A helical minibinder against a response regulator receiver domain

The target is a response regulator receiver domain-containing protein from Pseudobacteriovorax antillogorgiicola, and the starting design is an 82-residue minibinder.

Target sequence: MVPYRYPFELFASNHGLAMTSVLVVDDDPFFREVAKRQLEHQGFQVFDAGNGEETIKIFGEESIDIVVLDYMLPGMKGDEVARRLISSGATCPIIFVSGADPEILAAIDFNGELMAKPLSFDRLGAAIRRLTQTDSEHQAS

Starting design: QNILEKAAKFLKSMSPSQLQSLRNLLMFFLQVMKEFYEKLEKALNKEDPEKIEEILQYYEEEGGFYFELFEKFIDKVEKKQQ

Folding the sequences together gives this model.
């Protein structure tokens, strides 16, 4: 049996990547499993949370480089989650994932990007790399 | 007879959030199947047997992941209906 984790670790080491840590926030556990698998295949380290309270806890416990945040969370909505993260000192970018009205999200002052559902993990991965990379990597396009 | 009743109950039992979750799972599965088809067709056109084997092995693992995930989804919907 070939260890399926060897290619990702070797790839990251060979390209000088610090593994970008992504926190995926969505109340749908099936979406979180898909997101984790897809983003890990792209070389990210992925943490997931099902609600706002868990998000804030994981963000405080782990070194998170970017948050992918569903706006339509039950209970604590994504905008409130974002505000609490920022209030706690978060400076990392946030990608809001929304099928909802973009006007509501425009009222949030955040570092990041809005991405419409249905989600493309290729586009999400590209956005994550763009938002977490240094200027030298952006110029290398 | 019980199969038809179970199928009807299952289809009618989904909440709006469960229907959205199913829609998302189907969309992601279809994206993976499209990738599989495109990569396999390209490798077949190049007559590259090592690449063909690599593609089949990778997408067998992807198929297994989604198969298990759909099974978990179905179980969750059925348990809510007890």
């Amino acid at each position: 049996m070939v260890p399926y984790r060897y290619p990702f670790e070797l790839f990251a080491s060979n390209h000088g990547l610090a593994m970008t840590s992504v926190l995926v926030v969505d109340d749908d556990p099936f979406f979180r499993e898909v997101a984790k698998r897809q983003l890990e295949h792209q070389g990210f380290q992925v943490f997931d949370a099902g609600n706002g309270e868990e998000t804030i806890k994981i963000f405080g416990e782990e070194s998170i480089d970017i948050v992918v945040l569903d706006y339509m969370l039950p209970g604590m909505k994504g905008d409130e989650v974002a505000r609490r993260l920022i209030s706690s000192g978060a400076t990392c970018p946030i990608i809001f994932v929304s099928g909802a009205d973009p006007e509501i999200l425009a009222a949030i002052d955040f570092n990041g990007e809005l991405m419409a559902k249905p989600l493309s993990f290729d586009r999400l991965g590209a956005a994550i790399r763009r938002l977490t990379q240094t200027d030298s990597e952006h110029q290398a396009s | 007879q019980n199969i038809l009743e179970k199928a009807a109950k299952f289809l009618k039992s989904m909440s709006p959030s469960q229907l959205q979750s199913l829609r998302n799972l189907l969309m992601f599965f279809l994206q993976v199947m499209k990738e599989f088809y495109e990569k396999l067709e390209k490798a077949l056109n190049k007559e590259d047997p090592e690449k063909i084997e690599e593609i089949l092995q990778y997408y067998e693992e992807e198929g297994g992941f989604y198969f298990e995930l759909f099974e978990k989804f179905i179980d969750k919907v059925e348990k809510k209906q007890q």

The binder sits with its third helix along the target helix bearing Phe30, Glu33, Val34, Arg37 and His41. Its second helix reaches the target's Asp28, Phe30, Phe31 and Val34, as well as Pro118 and Phe121 nearby. All structures and outcomes here are computed, not measured. Each mutant carries one or more swaps in the binder and is compared with the incumbent, the best design so far.

The first mutant combines Tyr58Phe, Tyr66Phe, Leu69Val and Lys76Glu. On the target, Tyr58 touches His41, Tyr66 touches Val34, Leu69 covers Phe30 and Glu33, and Lys76 meets Phe30. Predicted affinity is lower. Phe66 has no lasting contact, while the other new residues keep their partners. Weaker packing around the target's Val34 may contribute, but the swaps cannot be separated.

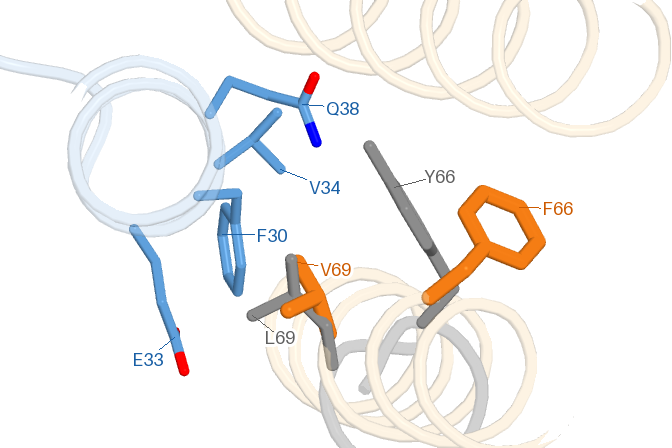
Leu69Val and Tyr66Phe near target Phe30, Glu33 and Val34, with old side chains gray, new ones orange and target residues blue. Throughout, dashed lines are the polar contacts of just the one model drawn; the description keeps to bonds found in a majority of the models.

Met27Phe alters a residue lying against the target's Pro118. Predicted affinity is essentially unchanged, and the starting design stays. Phe27 rests on the same proline, which seems to accept either a flexible nonpolar chain or a ring.

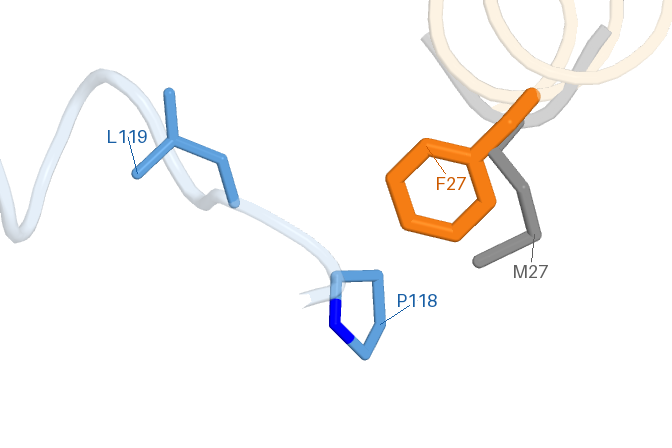
Met27Phe beside target Pro118 and Leu119.

Next come Leu25Ile, Tyr58Phe, Glu62Lys and Phe65Met. Leu25 and Tyr58 touch the target's Phe30 and His41; Glu62 forms a salt bridge with its Arg37, and Phe65 spans its Glu33, Val34 and Arg37. This mutant is predicted to bind far worse, with no reliable placement on the target. Putting lysine opposite arginine, and so turning attraction into repulsion, is one plausible cause.

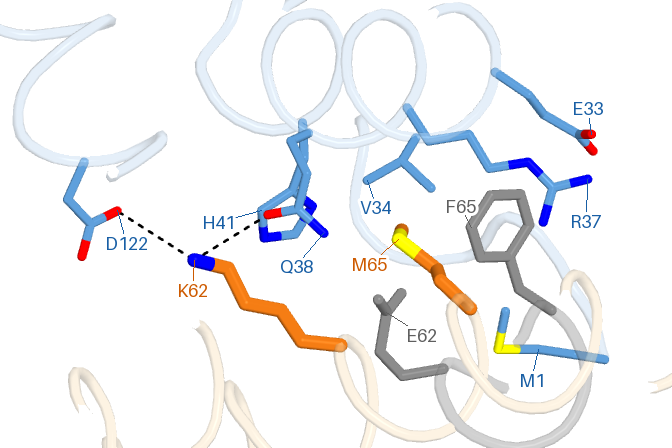
Phe65Met and Glu62Lys with target Glu33, Val34, Arg37 and His41.

Phe28Ile, Glu61Arg and Leu69Ala arrive together. Phe28 nestles among the target's Phe31, Val34 and Phe121, Glu61 grazes its Arg37, and Leu69 covers its Phe30 and Glu33. Predicted affinity is much lower, and the binding mode becomes uncertain. Lost cover on the target's Phe30 or added positive charge near its Arg37 could be responsible.

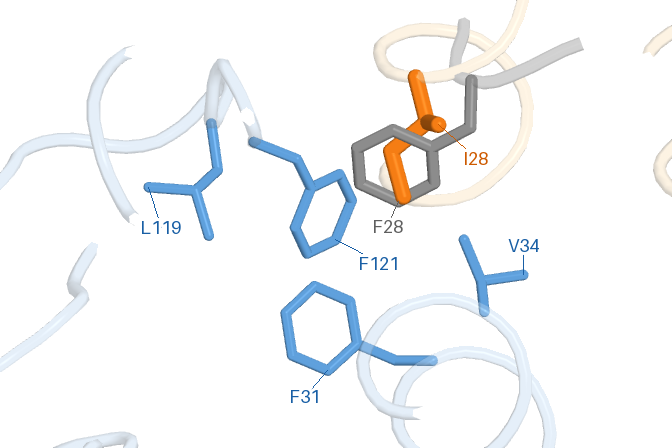
Phe28Ile with target Phe31, Val34, Leu119 and Phe121.

Another mutant makes Leu25Glu, Glu61Asp, Phe65Gln and Lys76Glu. Leu25 and Lys76 both touch the target's Phe30, while Glu61 skims its Arg37 and Phe65 lies across its helix. It is predicted to bind much worse, and no dependable complex emerges. Polar groups are costly to strip of water, which may make them poor substitutes for the binder's Leu25 and Phe65.

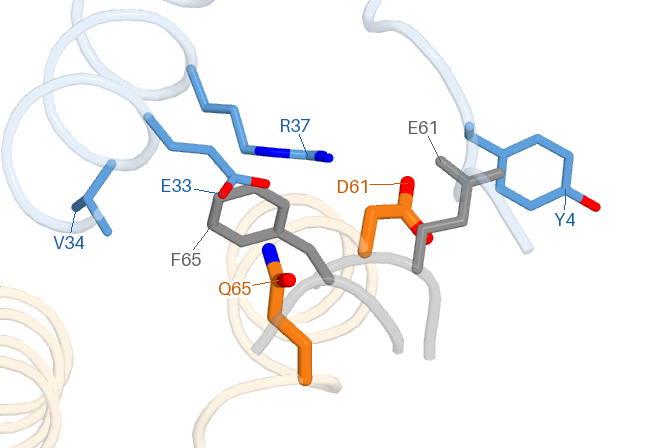
Phe65Gln and Glu61Asp near target Glu33, Val34 and Arg37.

Met27Phe and Tyr58Phe, at the contacts with target Pro118 and His41, now accompany Lys80Ser, at a position with no regular partner. Predicted affinity is higher, and all three swaps pass into the new incumbent. Both phenylalanines keep the old contacts, Ser80 remains free, and the binder's Glu62 now also lies against the target's His41. A snugger fit around that histidine may help. Met27Phe alone made little difference, but no single swap can be credited.

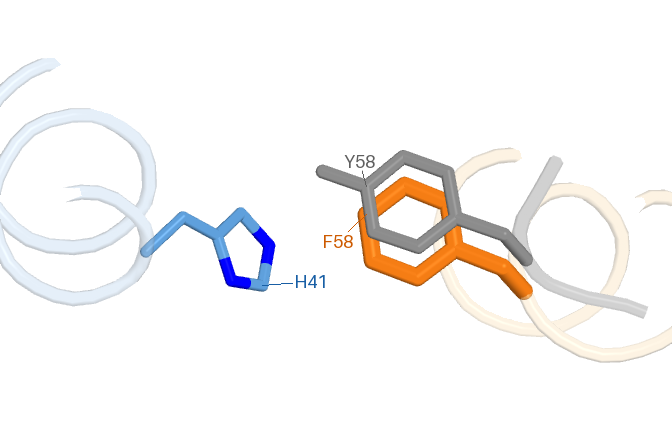
Tyr58Phe beside target His41.

Ser21Asn, Phe58Met, Glu62Pro and Lys72Arg follow. Ser21 hydrogen-bonds to the target's Asp28, Phe58 touches its His41, Glu62 engages its Arg37 and His41, and Lys72 pairs with its Glu33. Predicted affinity is far lower, and the binder finds no convincing position. Proline removes the acidic group and tends to disrupt helices, making it a likely contributor.

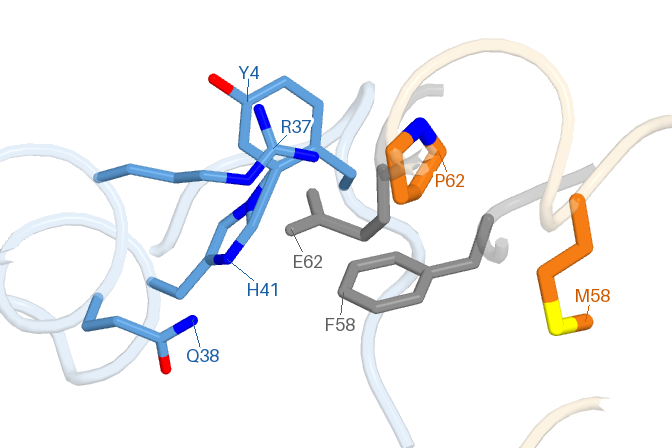
Glu62Pro and Phe58Met near target Arg37, Gln38 and His41.

Glu62Arg, Phe65Ala and Leu69Phe change neighbouring turns of the third helix, which together cover the target from Phe30 to His41. The mutant is predicted to bind far worse, and its placement is unresolved. Charge reversal opposite the target's Arg37 and the gap left by the ring of Phe65 may both count against it.

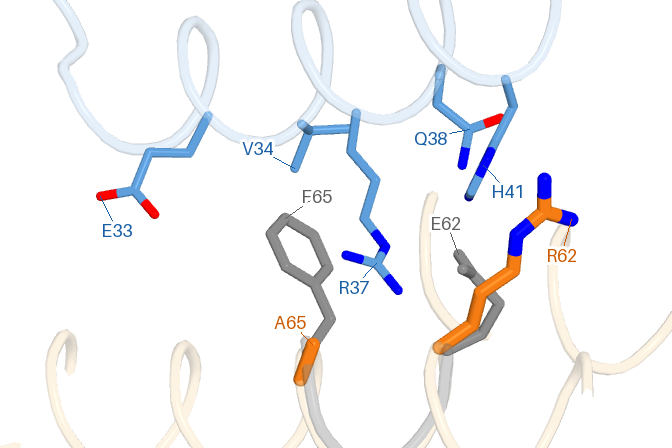
Glu62Arg and Phe65Ala, overlaid on the earlier design's pose, with target Glu33, Val34, Arg37 and His41.

The next set is Leu25Ala, Phe27Met, Glu62Gly and Tyr66Arg. On the target, the old residues respectively touch Phe30, touch Pro118, engage Arg37 and His41, and brush Val34 and Gln38. Predicted affinity is much lower, with no trustworthy structure of the complex. Glycine can form no salt bridge and favours helices poorly, while alanine offers less nonpolar surface than leucine; either could matter.

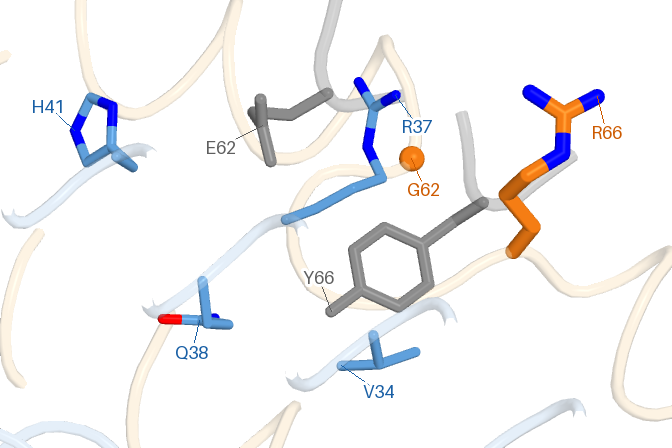
Glu62Gly and Tyr66Arg near target Val34, Arg37, Gln38 and His41.

Glu62Lys, Phe65Leu, Leu69His and Phe73Ala replace a stripe of residues running from the target's His41 to its Phe30, where Phe73 rests. This combination is predicted to bind far worse and does not dock reliably. Like charges facing each other and thinner hydrophobic cover are both reasonable explanations.

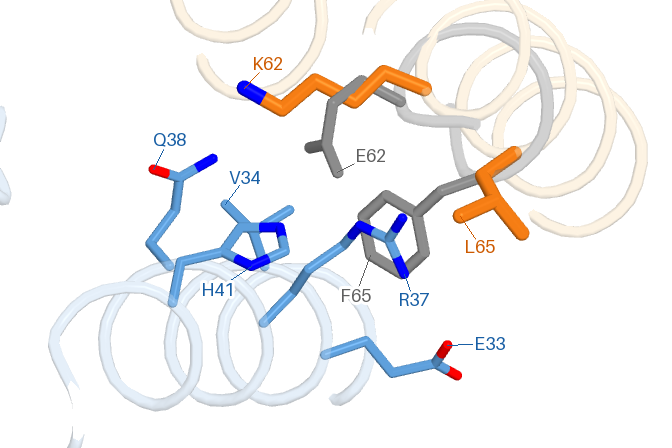
Glu62Lys and Phe65Leu, superimposed on the earlier design's pose, near target Val34, Arg37 and His41.

Leu25Met and Leu69Lys exchange leucines that touch the target's Phe30, and Glu62Phe exchanges the partner of its Arg37 and His41. Predicted affinity is far lower, and the arrangement of the chains is unclear. A ring at position 62 cannot replace the charge pairing, though the other swaps may share the blame.

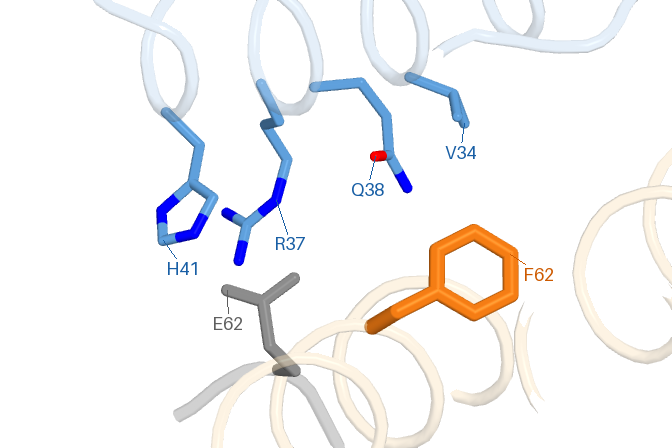
Glu62Phe with target Val34, Arg37, Gln38 and His41.

Glu62Gln alone changes that same partner of the target's Arg37 and His41 from an acid to an amide. The mutant is predicted to bind much worse. Gln62 hydrogen-bonds to the arginine, but the salt bridge and histidine contacts disappear, as does a backbone hydrogen bond between binder Glu61 and target Arg37. Since the two side chains are almost the same shape, the negative charge is probably what matters, consistent with every earlier replacement here.

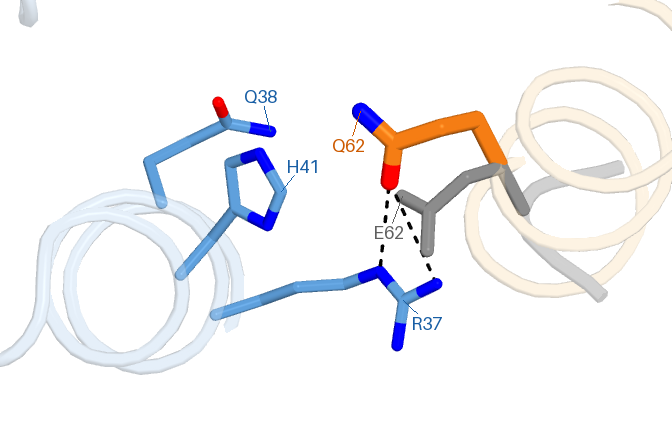
Glu62Gln with target Arg37, Gln38 and His41.

Phe28Lys replaces a ring that, in the incumbent, touches the target's Phe31, Val34, Leu119 and Phe121. Predicted affinity is far lower. Lys28 reaches only Val34 and Phe121 of that group, and binder Glu62 no longer lies against target Arg37. A charged side chain is probably unwelcome in so greasy a patch.

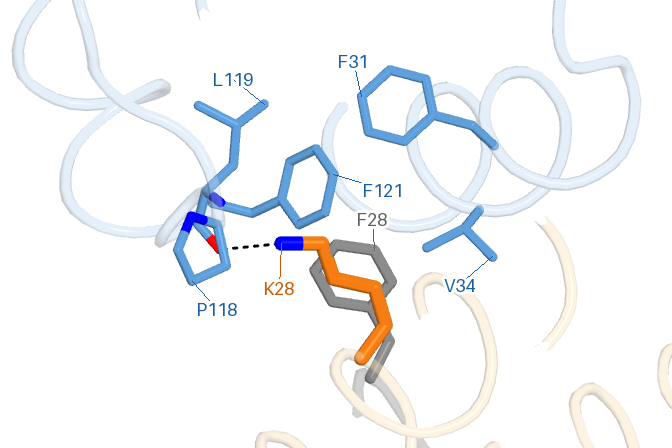
Phe28Lys among target Phe31, Val34, Leu119 and Phe121.

Leu69Asn alters only the residue covering the target's Phe30 and Glu33. It is predicted to bind far worse, with no credible docked arrangement. Asparagine is short, polar and a weak helix former, so the site likely needs a side chain with more nonpolar surface.

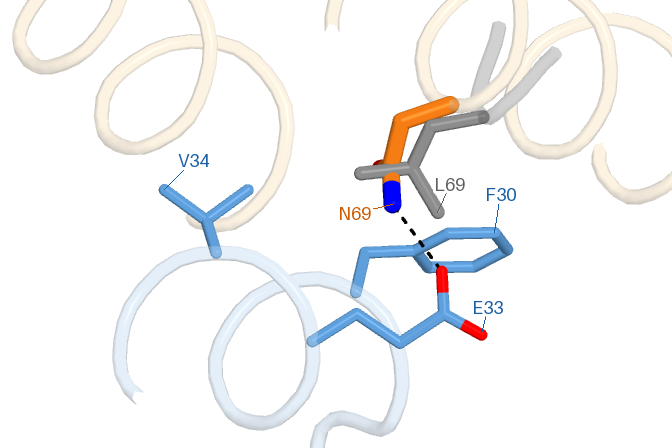
Leu69Asn with target Phe30, Glu33 and Val34.

Phe58Asn changes the ring resting on the target's His41. Predicted affinity is much lower. Asn58 makes no persistent contact, and the binder's Glu62 also stops lying against the histidine. An aromatic ring, whether tyrosine or phenylalanine, seems to supply reach and a flat face that the small amide lacks.

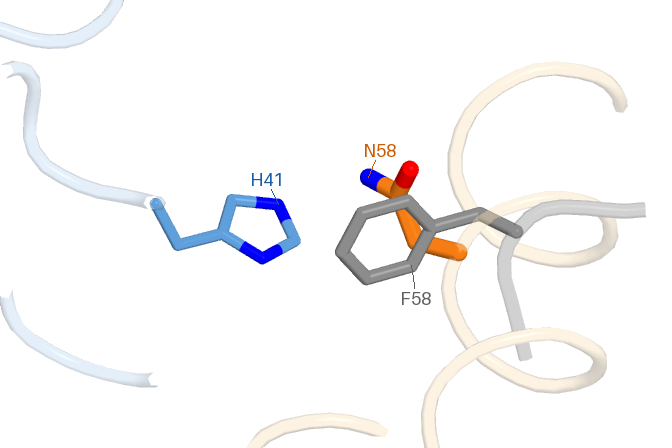
Phe58Asn beside target His41.

Phe28Ala returns to the ring among the target's Phe31, Val34, Leu119 and Phe121. This mutant is predicted to bind better and becomes the incumbent. Ala28 only brushes the valine and Phe121, but the binder shifts: its Phe27 gains target Leu119, and its Glu62 trades packing against target Arg37 for a hydrogen bond to target Gln38. Less bulk may let the helices settle differently. The ring is thus dispensable, suggesting that lysine suffered from its charge or length.

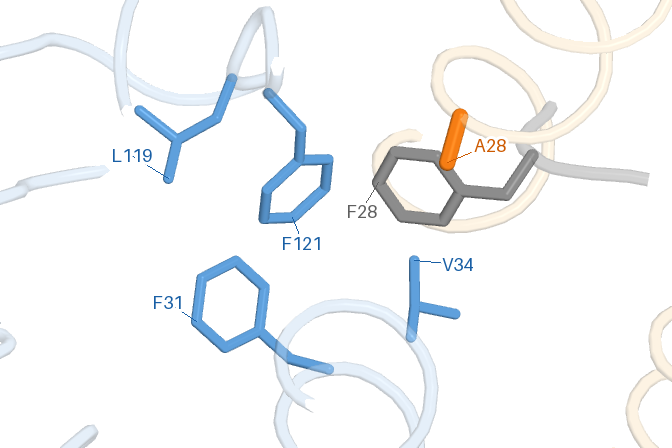
Phe28Ala among target Phe31, Val34, Leu119 and Phe121.

Gln31Lys, Phe58Leu, Phe73Ile and Lys76Gln are tried together. Gln31 grazes the target's Ser120, Phe58 touches its His41, and Phe73 and Lys76 meet its Phe30. Predicted affinity is far lower. Leu58 loses the histidine, while the other new residues keep their partners, and the target's Phe30 gains binder Lys72 but loses binder Leu25. The result fits a preference for a ring at position 58 without isolating it.

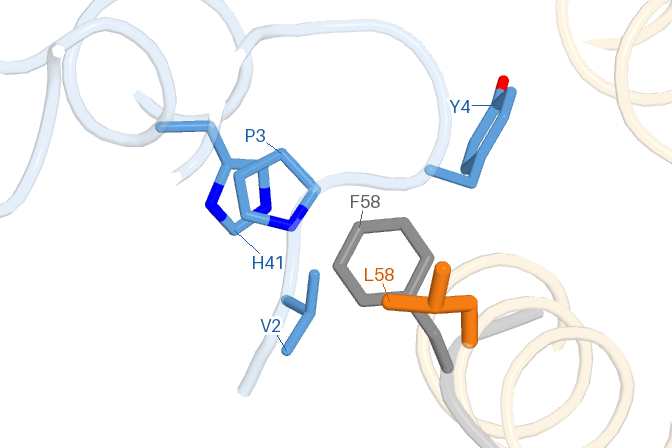
Phe58Leu near target Tyr4 and His41.

Asn24Gln, Ala28Thr, Gln31Glu and Glu35Asn all lie on the second helix. Asn24 touches the target's Lys117, Ala28 skims its Val34 and Phe121, Gln31 skims its Ser120, and Glu35 has no stable partner. Predicted affinity is higher, and all four swaps are carried forward.

Gln24 lies against the target's Phe31, Pro118 and Leu119 and hydrogen-bonds to the Leu119 backbone, while Thr28 meets target Phe121. Glu31 hydrogen-bonds to the target's Ser120 and the backbone of its Phe121 and Asp122, and Asn35 bonds to that aspartate too. The target's Val34 gains binder Leu25 and loses binder Phe65, and binder Glu62 releases target Gln38. The new polar network plausibly outweighs the like charges of binder Glu31 and target Asp122, though individual contributions are unknown.

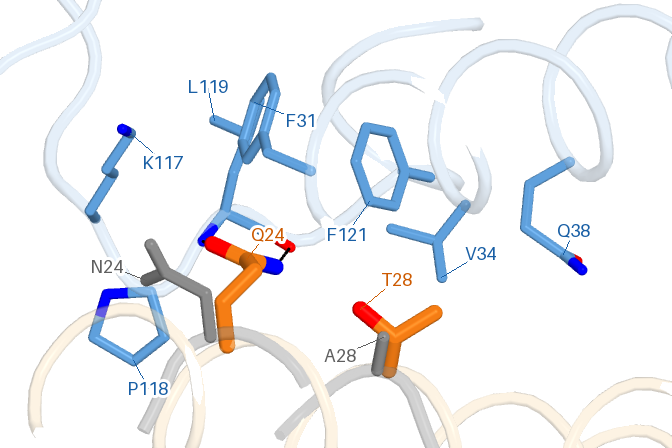
Asn24Gln and Ala28Thr near target Phe31, Lys117, Pro118, Leu119 and Phe121.

Arg23Tyr, Leu69Lys and Phe73Ile change a residue grazing the target's Pro118 and residues resting on its Phe30, with Leu69 also touching its Glu33. The mutant is predicted to bind worse. Tyr23 lies on the proline, Lys69 and Ile73 keep the old contacts, and Lys69 adds a salt bridge to target Glu33. Among other shifts, binder Leu25 leaves target Phe30 and Val34, and binder Glu62 stops packing against target His41. The added contacts apparently fail to repay those losses.

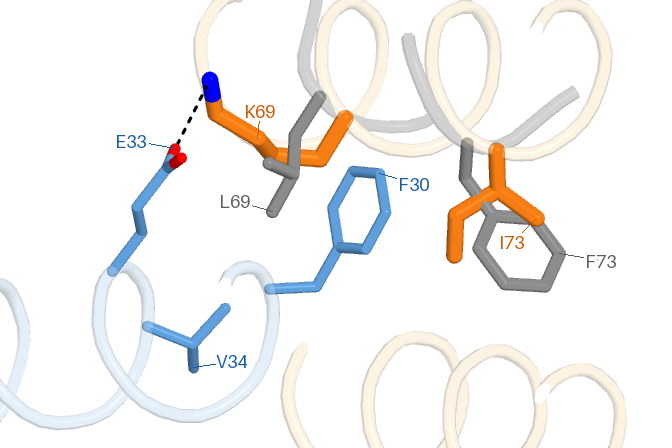
Leu69Lys and Phe73Ile with target Phe30, Glu33 and Val34.

The best design overall carries Asn24Gln, Met27Phe, Phe28Thr, Gln31Glu, Glu35Asn, Tyr58Phe and Lys80Ser. Its interface is modelled with confidence, and it is predicted to bind far better than the start.

Final design: QNILEKAAKFLKSMSPSQLQSLRQLLFTFLEVMKNFYEKLEKALNKEDPEKIEEILQFYEEEGGFYFELFEKFIDKVEKSQQ

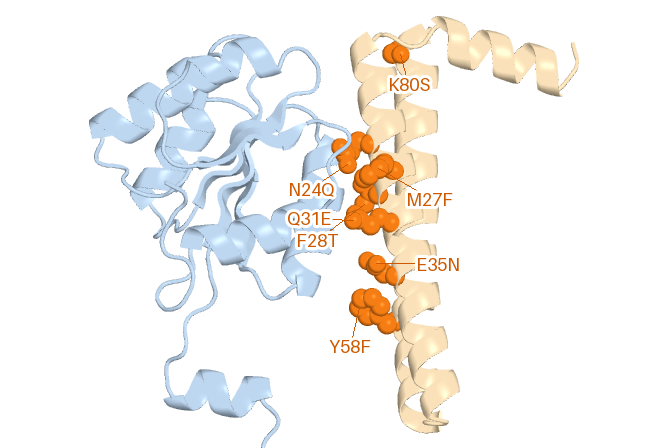
The final complex, with the target pale blue, the binder pale orange and side chains that differ from the start as orange spheres.

On the binder's third helix, the predictions favor glutamate at 62 facing the target's Arg37 and His41, an aromatic ring at 58 against that histidine, and leucine at 69 over the target's Phe30 and Glu33. Single swaps to an amide at any of these positions sharply lower predicted affinity. Binder Leu25, Phe65 and Phe73 complete the nonpolar cover, and binder Ser21 and Lys72 pair with target Asp28 and Glu33, although these were changed only in combinations.

On the second helix, the predictions favor a small, uncharged residue at 28 beside the target's Phe121, with phenylalanine or methionine at 27 against its Pro118. Binder Gln24, Glu31 and Asn35 are favored as a group, offering hydrogen bonds to the target from Leu119 to Asp122. The changes to avoid are removing or reversing the charge at 62, placing lysine at 28, and giving up nonpolar packing on the target's Phe30 and His41.